The nanobody in this study covers a patch of a bacterial polyketide cyclase where several strands, the loops joining them and one side of a helix lie together. The patch offers a mixture of hydrophobic side chains, exposed backbone and charged groups. The structures and binding outcomes described here all come from computation, not from experiment.

The target sequence is: MATIYKEFIVEADASRVWDALRDFGAVHTRLAPGFLTGCELDGKGARIVSFANGLVARELLVGIDEANSRLAYTVTGGKASHHHASAQVFALGEGRSRFVWITDVLPDELAAYIEPMMVQGGVAMKKTLEAAG

The starting nanobody is: QVQLQESGGGLVQAGGSLRLSCAASGSIDSYDLVGWYRQAPGKEREFVAAIVWGGRLNYADSVKGRFTISRDNAKNTVYLQMNSLKPEDTAVYYCAVLDKYRPEDGYWGQGTQVTVSS

Residues are numbered sequentially along each chain, without an antibody numbering scheme. Every swap is made in the binder, and each candidate is compared with the parent sequence, meaning the best design so far.

In the starting model, the binder's CDR1, CDR2 and nearby framework meet the target stretch from Asn53 to Arg58, with framework Tyr37 and Phe47 against target Asn53. CDR3 reaches the target loop around Lys79 and the helix bearing Leu110 and Ile114.

The first candidate combines Leu33 to Met, Asn58 to Asp and Asp99 to Asn, and it scores far below the parent sequence. No reliable pose emerges, so only the old contacts offer clues. Leu33 in CDR1 rests on target Gly54 and Leu55, Asn58 in CDR2 hydrogen bonds to the Gly54 backbone, and Asp99 in CDR3 forms a salt bridge with target Lys79. A neutral Asn cannot preserve that charge pair.

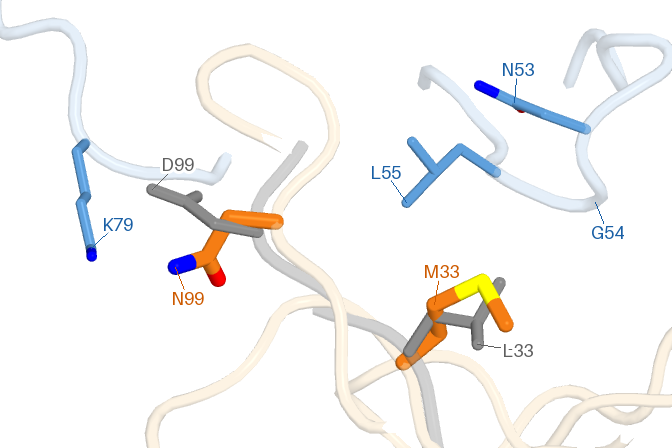
Leu33 to Met and Asp99 to Asn are overlaid on the parent pose near target Gly54, Leu55 and Lys79, with old side chains gray, new ones orange and target residues blue. The close-ups each come from a single predicted structure, whose polar contacts are dashed; the discussion ignores those that don't recur across predictions.

With Arg56 to Tyr, Asp99 to Lys and Tyr101 to Leu, predicted binding is greatly reduced, and the binder cannot be placed with confidence. In the parent, Arg56 in CDR2 pairs with target Glu40, while Tyr101 in CDR3 lies among target Gly78, Lys79, Ala80, Leu110 and Ile114 and hydrogen bonds to His83. The swaps remove the groups behind both salt bridges and that hydrogen bond, and Lys99 may also repel target Lys79.

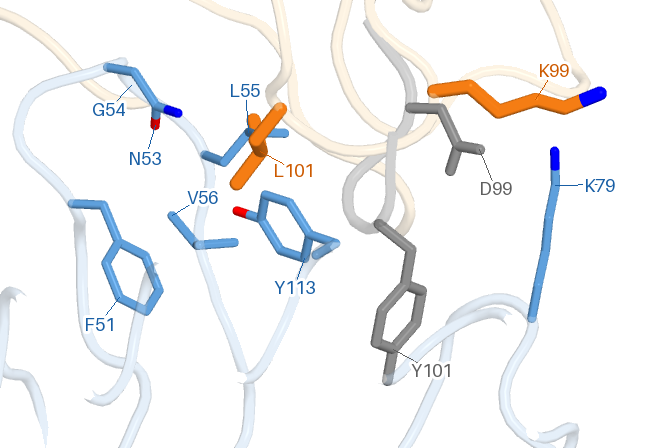
Tyr101 to Leu and Asp99 to Lys are overlaid on the parent pose near target Leu55, Lys79 and Tyr113.

Val52 to Tyr, Asn58 to Val and Asp99 to Asn are together strongly disfavored by the calculation. The pose is again uncertain. Val52 in CDR2 sits against target Val56, where a tyrosine ring may be too large, and Val58 has no polar side chain to offer the target backbone.

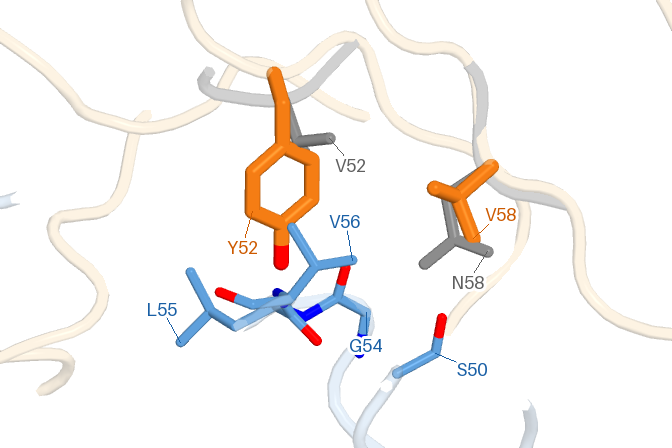
Val52 to Tyr and Asn58 to Val are overlaid on the parent pose beside target Gly54, Leu55 and Val56.

A candidate carrying Leu33 to Ser, Val52 to Pro and Lys100 to Ser falls far below the parent, with no dependable model of the complex. Lys100 in CDR3 only grazes the target, so it has little contact to lose. Reduced packing on target Leu55 or a proline distorting CDR2 are plausible causes.

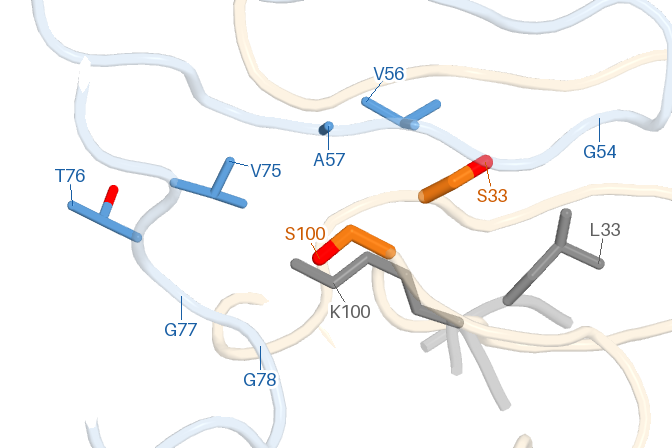
Lys100 to Ser and Leu33 to Ser appear with target Gly54, Val56 and Val75 through Gly78.

Leu33 to Arg, Val52 to Trp and Arg56 to Lys bring a large drop in predicted binding. Without a trustworthy pose, one can only infer that a charge and a bulky ring fit poorly over the target's Leu55 and Val56. Lys56 stays positive but has less reach than arginine toward target Glu40.

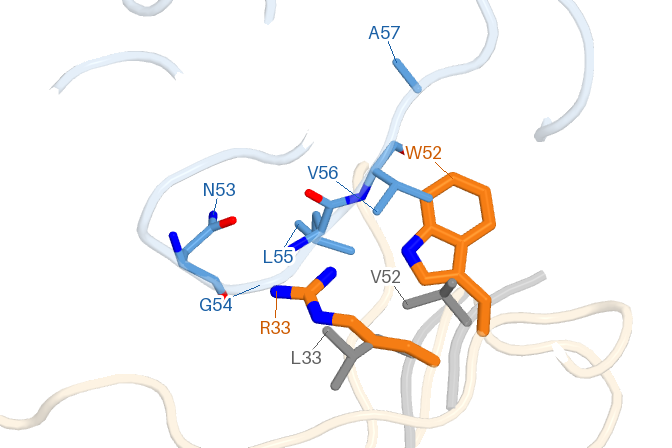
Leu33 to Arg and Val52 to Trp are overlaid on the parent pose along target Asn53 through Ala57.

The calculation heavily disfavors Leu33 to Asn, Asp99 to Leu and Lys100 to Arg, and settles on no clear arrangement. The set puts a polar amide by hydrophobic target Leu55 and a hydrocarbon by charged target Lys79, apparently mismatching both.

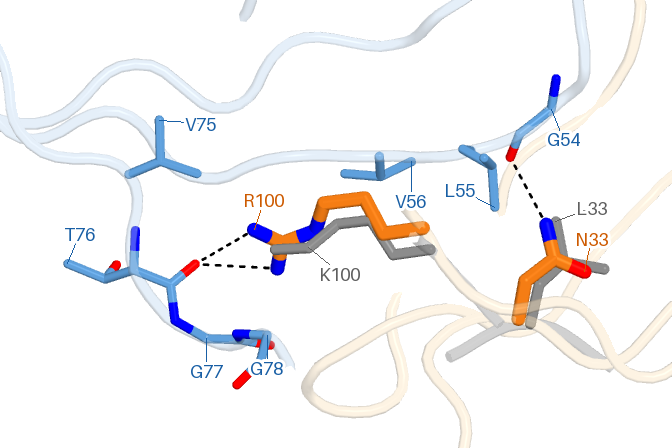
Lys100 to Arg and Leu33 to Asn are drawn with target Gly54 through Val56 and Val75 through Gly78.

Next come Leu33 to Phe, Arg56 to Lys and Lys100 to Asp, which score well below the parent. The binder's placement is unresolved. Phe33 adds bulk over target Gly54 and Leu55, and Asp100 brings a negative charge near target valines and glycines, but either explanation is tentative.

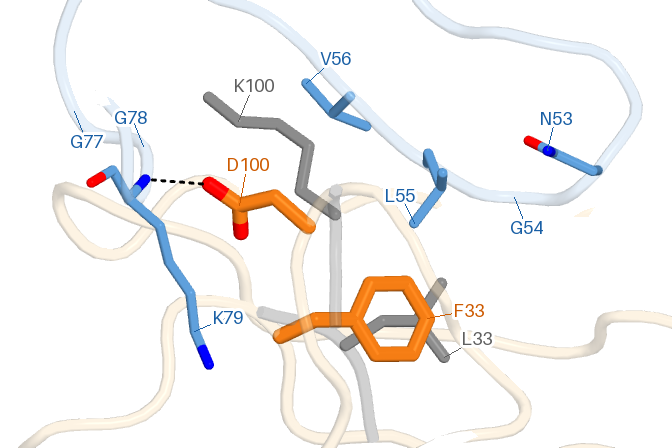
Lys100 to Asp and Leu33 to Phe are shown near target Leu55, Val56, Gly78 and Lys79.

For Leu33 to Phe, Tyr101 to His and Arg102 to Asn, predicted binding is sharply reduced and no convincing pose is found. Arg102 in CDR3 merely brushes target Glu109 and Leu110. The shorter ring at 101 seems a likelier problem, since it may not span the distance from the target's helix to His83.

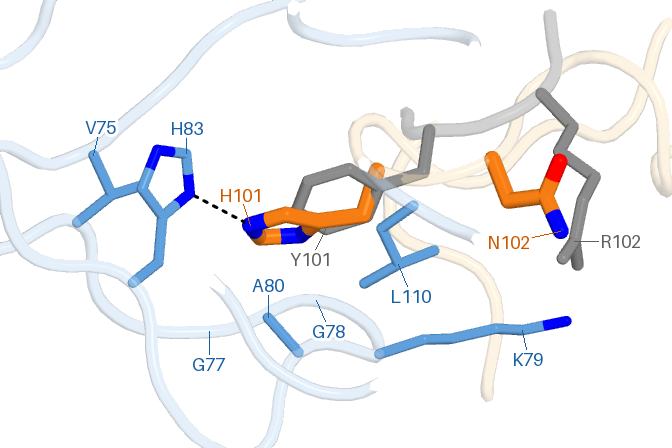
Tyr101 to His and Arg102 to Asn are seen with target Lys79, Ala80, His83 and Leu110.

The combination of Tyr101 to Phe, Arg102 to Gly and Pro103 to Asp scores below the parent. Phe101 lies against target Leu110, Tyr113 and Ile114, but loses the Gly78 to Ala80 loop and, lacking a hydroxyl, the hydrogen bond to His83. Gly102 only skims target Leu55, and Asp103 gives up the proline's packing on it. Adding glycine while removing proline may also loosen CDR3.

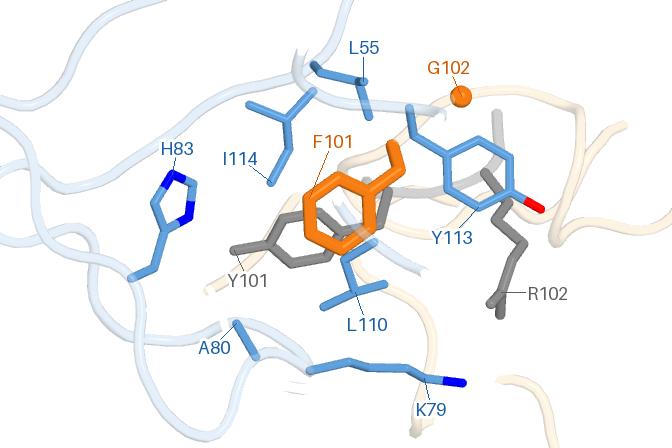
Tyr101 to Phe and Arg102 to Gly are pictured with target Leu55, His83, Leu110, Tyr113 and Ile114.

With Val52 to Thr, Gly55 to Asp and Lys100 to Leu, predicted binding is improved, and this candidate becomes the parent sequence. Thr52, similar in shape to valine, keeps the contact with target Val56, while position 55 in CDR2 has no lasting contact either way. Leu100 now packs against target Ala57, suggesting that a hydrophobic side chain suits this spot better than a loosely held lysine. Hydrogen bonds also appear from the binder's Ser30 backbone to target Lys79 and from its Asp105 to target Tyr113. No single swap can be given the credit.

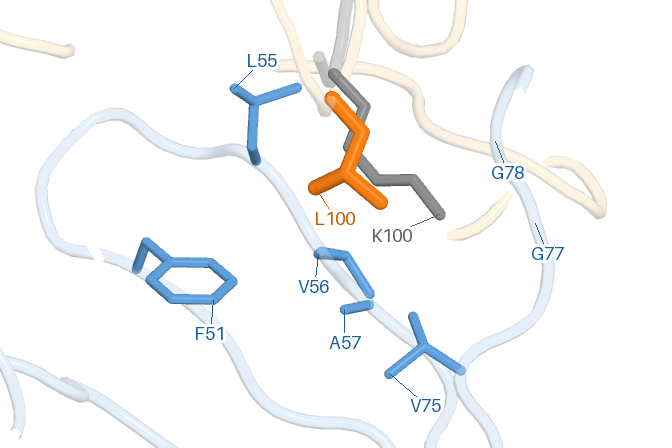
Lys100 to Leu is shown among target Phe51, Leu55, Val56, Ala57 and Val75.

Applied to this parent, Leu33 to Phe, Trp53 to Leu and Arg102 to Tyr are strongly disfavored. Phe33 keeps the leucine's partners. Trp53 in CDR2 spreads across target Ile48, Val56 and Arg58, whereas the smaller Leu53 reaches only Arg58. Tyr102 trades target Tyr113 for Lys79 and Leu110, and the binder's Ser30 loses its hydrogen bond. The missing broad ring at 53 probably contributes.

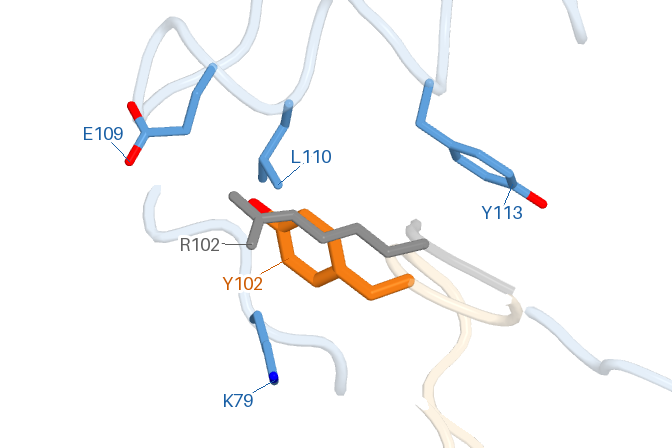
Arg102 to Tyr is drawn beside target Lys79, Glu109, Leu110 and Tyr113.

Leu100 to Arg, Tyr101 to Trp and Arg102 to Trp leave the candidate far below the parent. Arg100 moves from target Ala57 to Leu55. Trp101 retains Leu110 and Ile114 but loses Ala80 and His83, and Trp102 exchanges Tyr113 for Leu110. The binder's Ser30 and Pro103 also lose their contacts, so larger side chains seem to disturb the fit here.

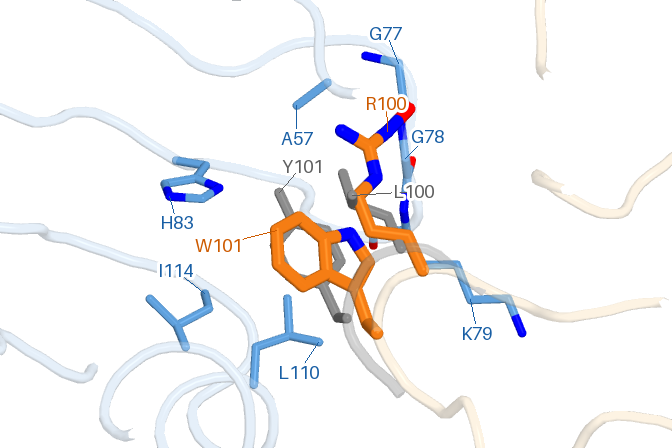
Tyr101 to Trp and Leu100 to Arg appear with target Ala57, Lys79, His83, Leu110 and Ile114.

Tyr31 to Phe, Leu33 to Thr and Thr52 to Val are favored by the calculation, and all are carried forward in a new parent sequence. Position 31 in CDR1 still only grazes target Lys79, the restored Val52 stays on Val56, and Thr33 holds Leu55 while releasing Gly54. The gains lie elsewhere: the binder's Trp53 hydrogen bonds to the target's Gly77 backbone, and Leu100 reaches target Phe51. A compact, branched residue at 33 may let the neighboring loops settle closer, though its effect is not isolated.

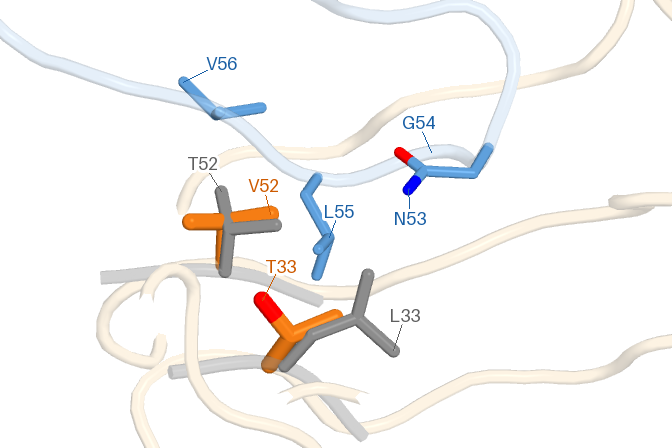
Leu33 to Thr and Thr52 to Val are shown along target Asn53 through Val56.

Against the updated parent, Ala50 to Gly, Leu100 to Phe and Tyr101 to Asn reduce predicted binding. Position 50 in CDR2 stays clear of the target. Phe100 leaves target Phe51 and spreads over Leu55, Ala57, Val75, Gly77 and Gly78. Asn101 hydrogen bonds to the target's Lys79 backbone but loses Ala80, His83 and Ile114. The binder's Pro103 replaces Arg102 against target Tyr113, and the Ser30 and Trp53 hydrogen bonds vanish. Wider contact at 100 apparently cannot make up for these losses.

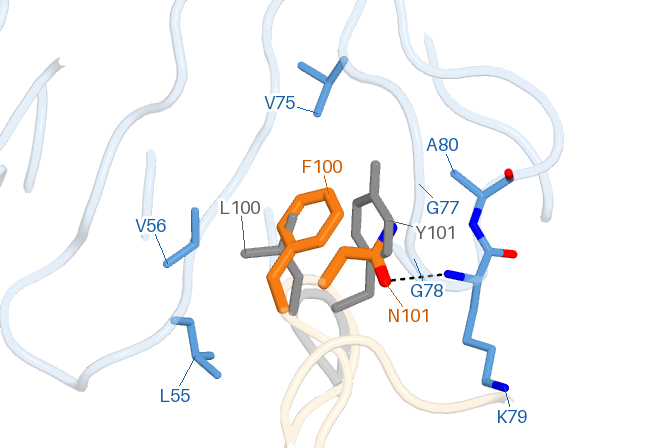
Tyr101 to Asn and Leu100 to Phe are seen near target Leu55, Val75 and Gly77 through Ala80.

A candidate with Leu100 to Gly, Tyr101 to Phe and Pro103 to Asp scores far below the parent. The binder shifts, with the backbone at 100 and 101 bonding to target Asn53 and Phe101 moving to target Pro116, Met117 and Gln120. Its Asp32 gains a salt bridge to target Lys79, but Thr33 leaves Leu55 and Trp53 leaves Arg58 and Gly77. The replaced CDR3 side chains probably help hold the parent's orientation.

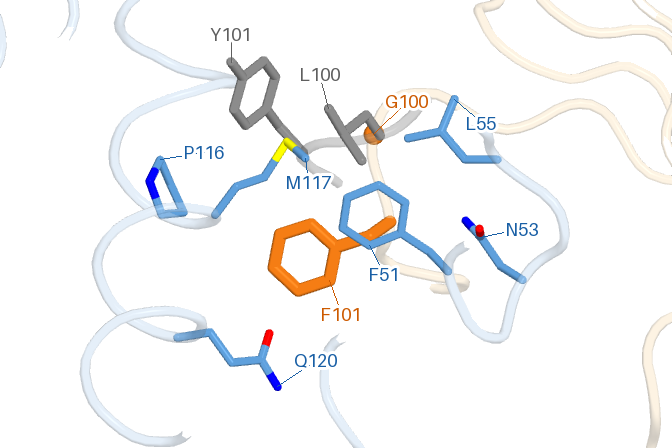
Tyr101 to Phe and Leu100 to Gly are shown with target Asn53, Pro116, Met117 and Gln120, the old binder overlaid on the new pose.

Predicted binding is much reduced by Val52 to Ile, Trp53 to Asp and Tyr101 to Phe. Ile52 keeps target Val56, but Asp53 abandons Ile48, Val56 and Arg58 and no longer bonds to Gly77. Phe101 touches target His83, Ile114 and Met117 without the tyrosine's hydrogen bond. The binder's Asn58 and Leu100 pick up target Val56, yet Arg56 loses target Glu40, suggesting that the tryptophan also steadies the rest of CDR2.

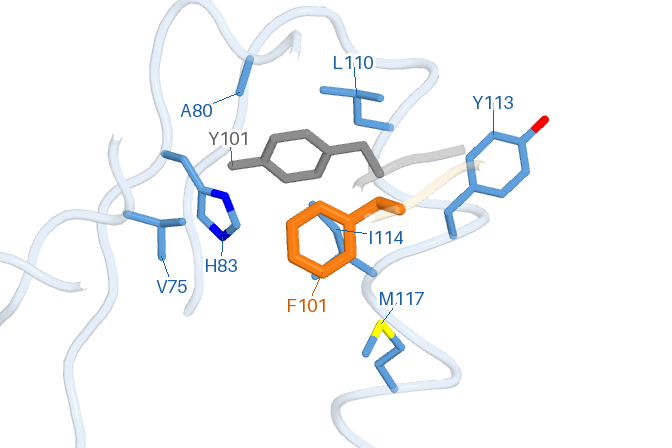
Tyr101 to Phe is drawn among target Ala80, His83, Leu110, Ile114 and Met117.

The best design overall is therefore the parent carrying Tyr31 to Phe, Leu33 to Thr, Gly55 to Asp and Lys100 to Leu. Its interface is modelled with confidence, and its predicted binding is far better than that of the start.

Its sequence is: QVQLQESGGGLVQAGGSLRLSCAASGSIDSFDTVGWYRQAPGKEREFVAAIVWGDRLNYADSVKGRFTISRDNAKNTVYLQMNSLKPEDTAVYYCAVLDLYRPEDGYWGQGTQVTVSS

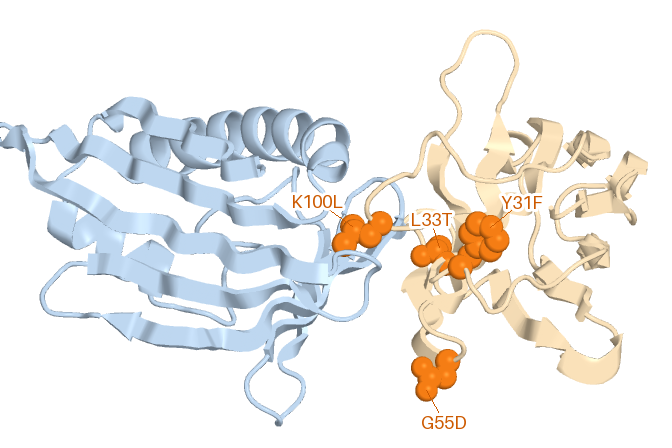
The whole final complex has the target in pale blue, the binder in pale orange and the side chains that differ from the start as orange spheres.

For this target, the predictions favor two aromatic anchors that both pack and hydrogen bond: Trp53 across target Ile48, Val56 and Arg58 with a bond to Gly77, and Tyr101 between the target's loop and helix with a bond to His83. They favor opposite charges at the edges, with Arg56 facing target Glu40 and Asp99 facing target Lys79. In between, modestly sized side chains fit best: Thr33 and Pro103 on target Leu55, Val52 on target Val56, and Leu100 on target Phe51 and Ala57. The binder's Tyr37 and Asn58 satisfy exposed target backbone, while its Arg102 and Asp105 engage target Tyr113.

The calculations argue against replacing either anchor, removing either salt bridge, putting large rings at 33 or 52, placing a charge at 100, or loosening CDR3 with glycine. Because the swaps always come in groups, these are patterns across candidates, and the contribution of each residue remains an inference.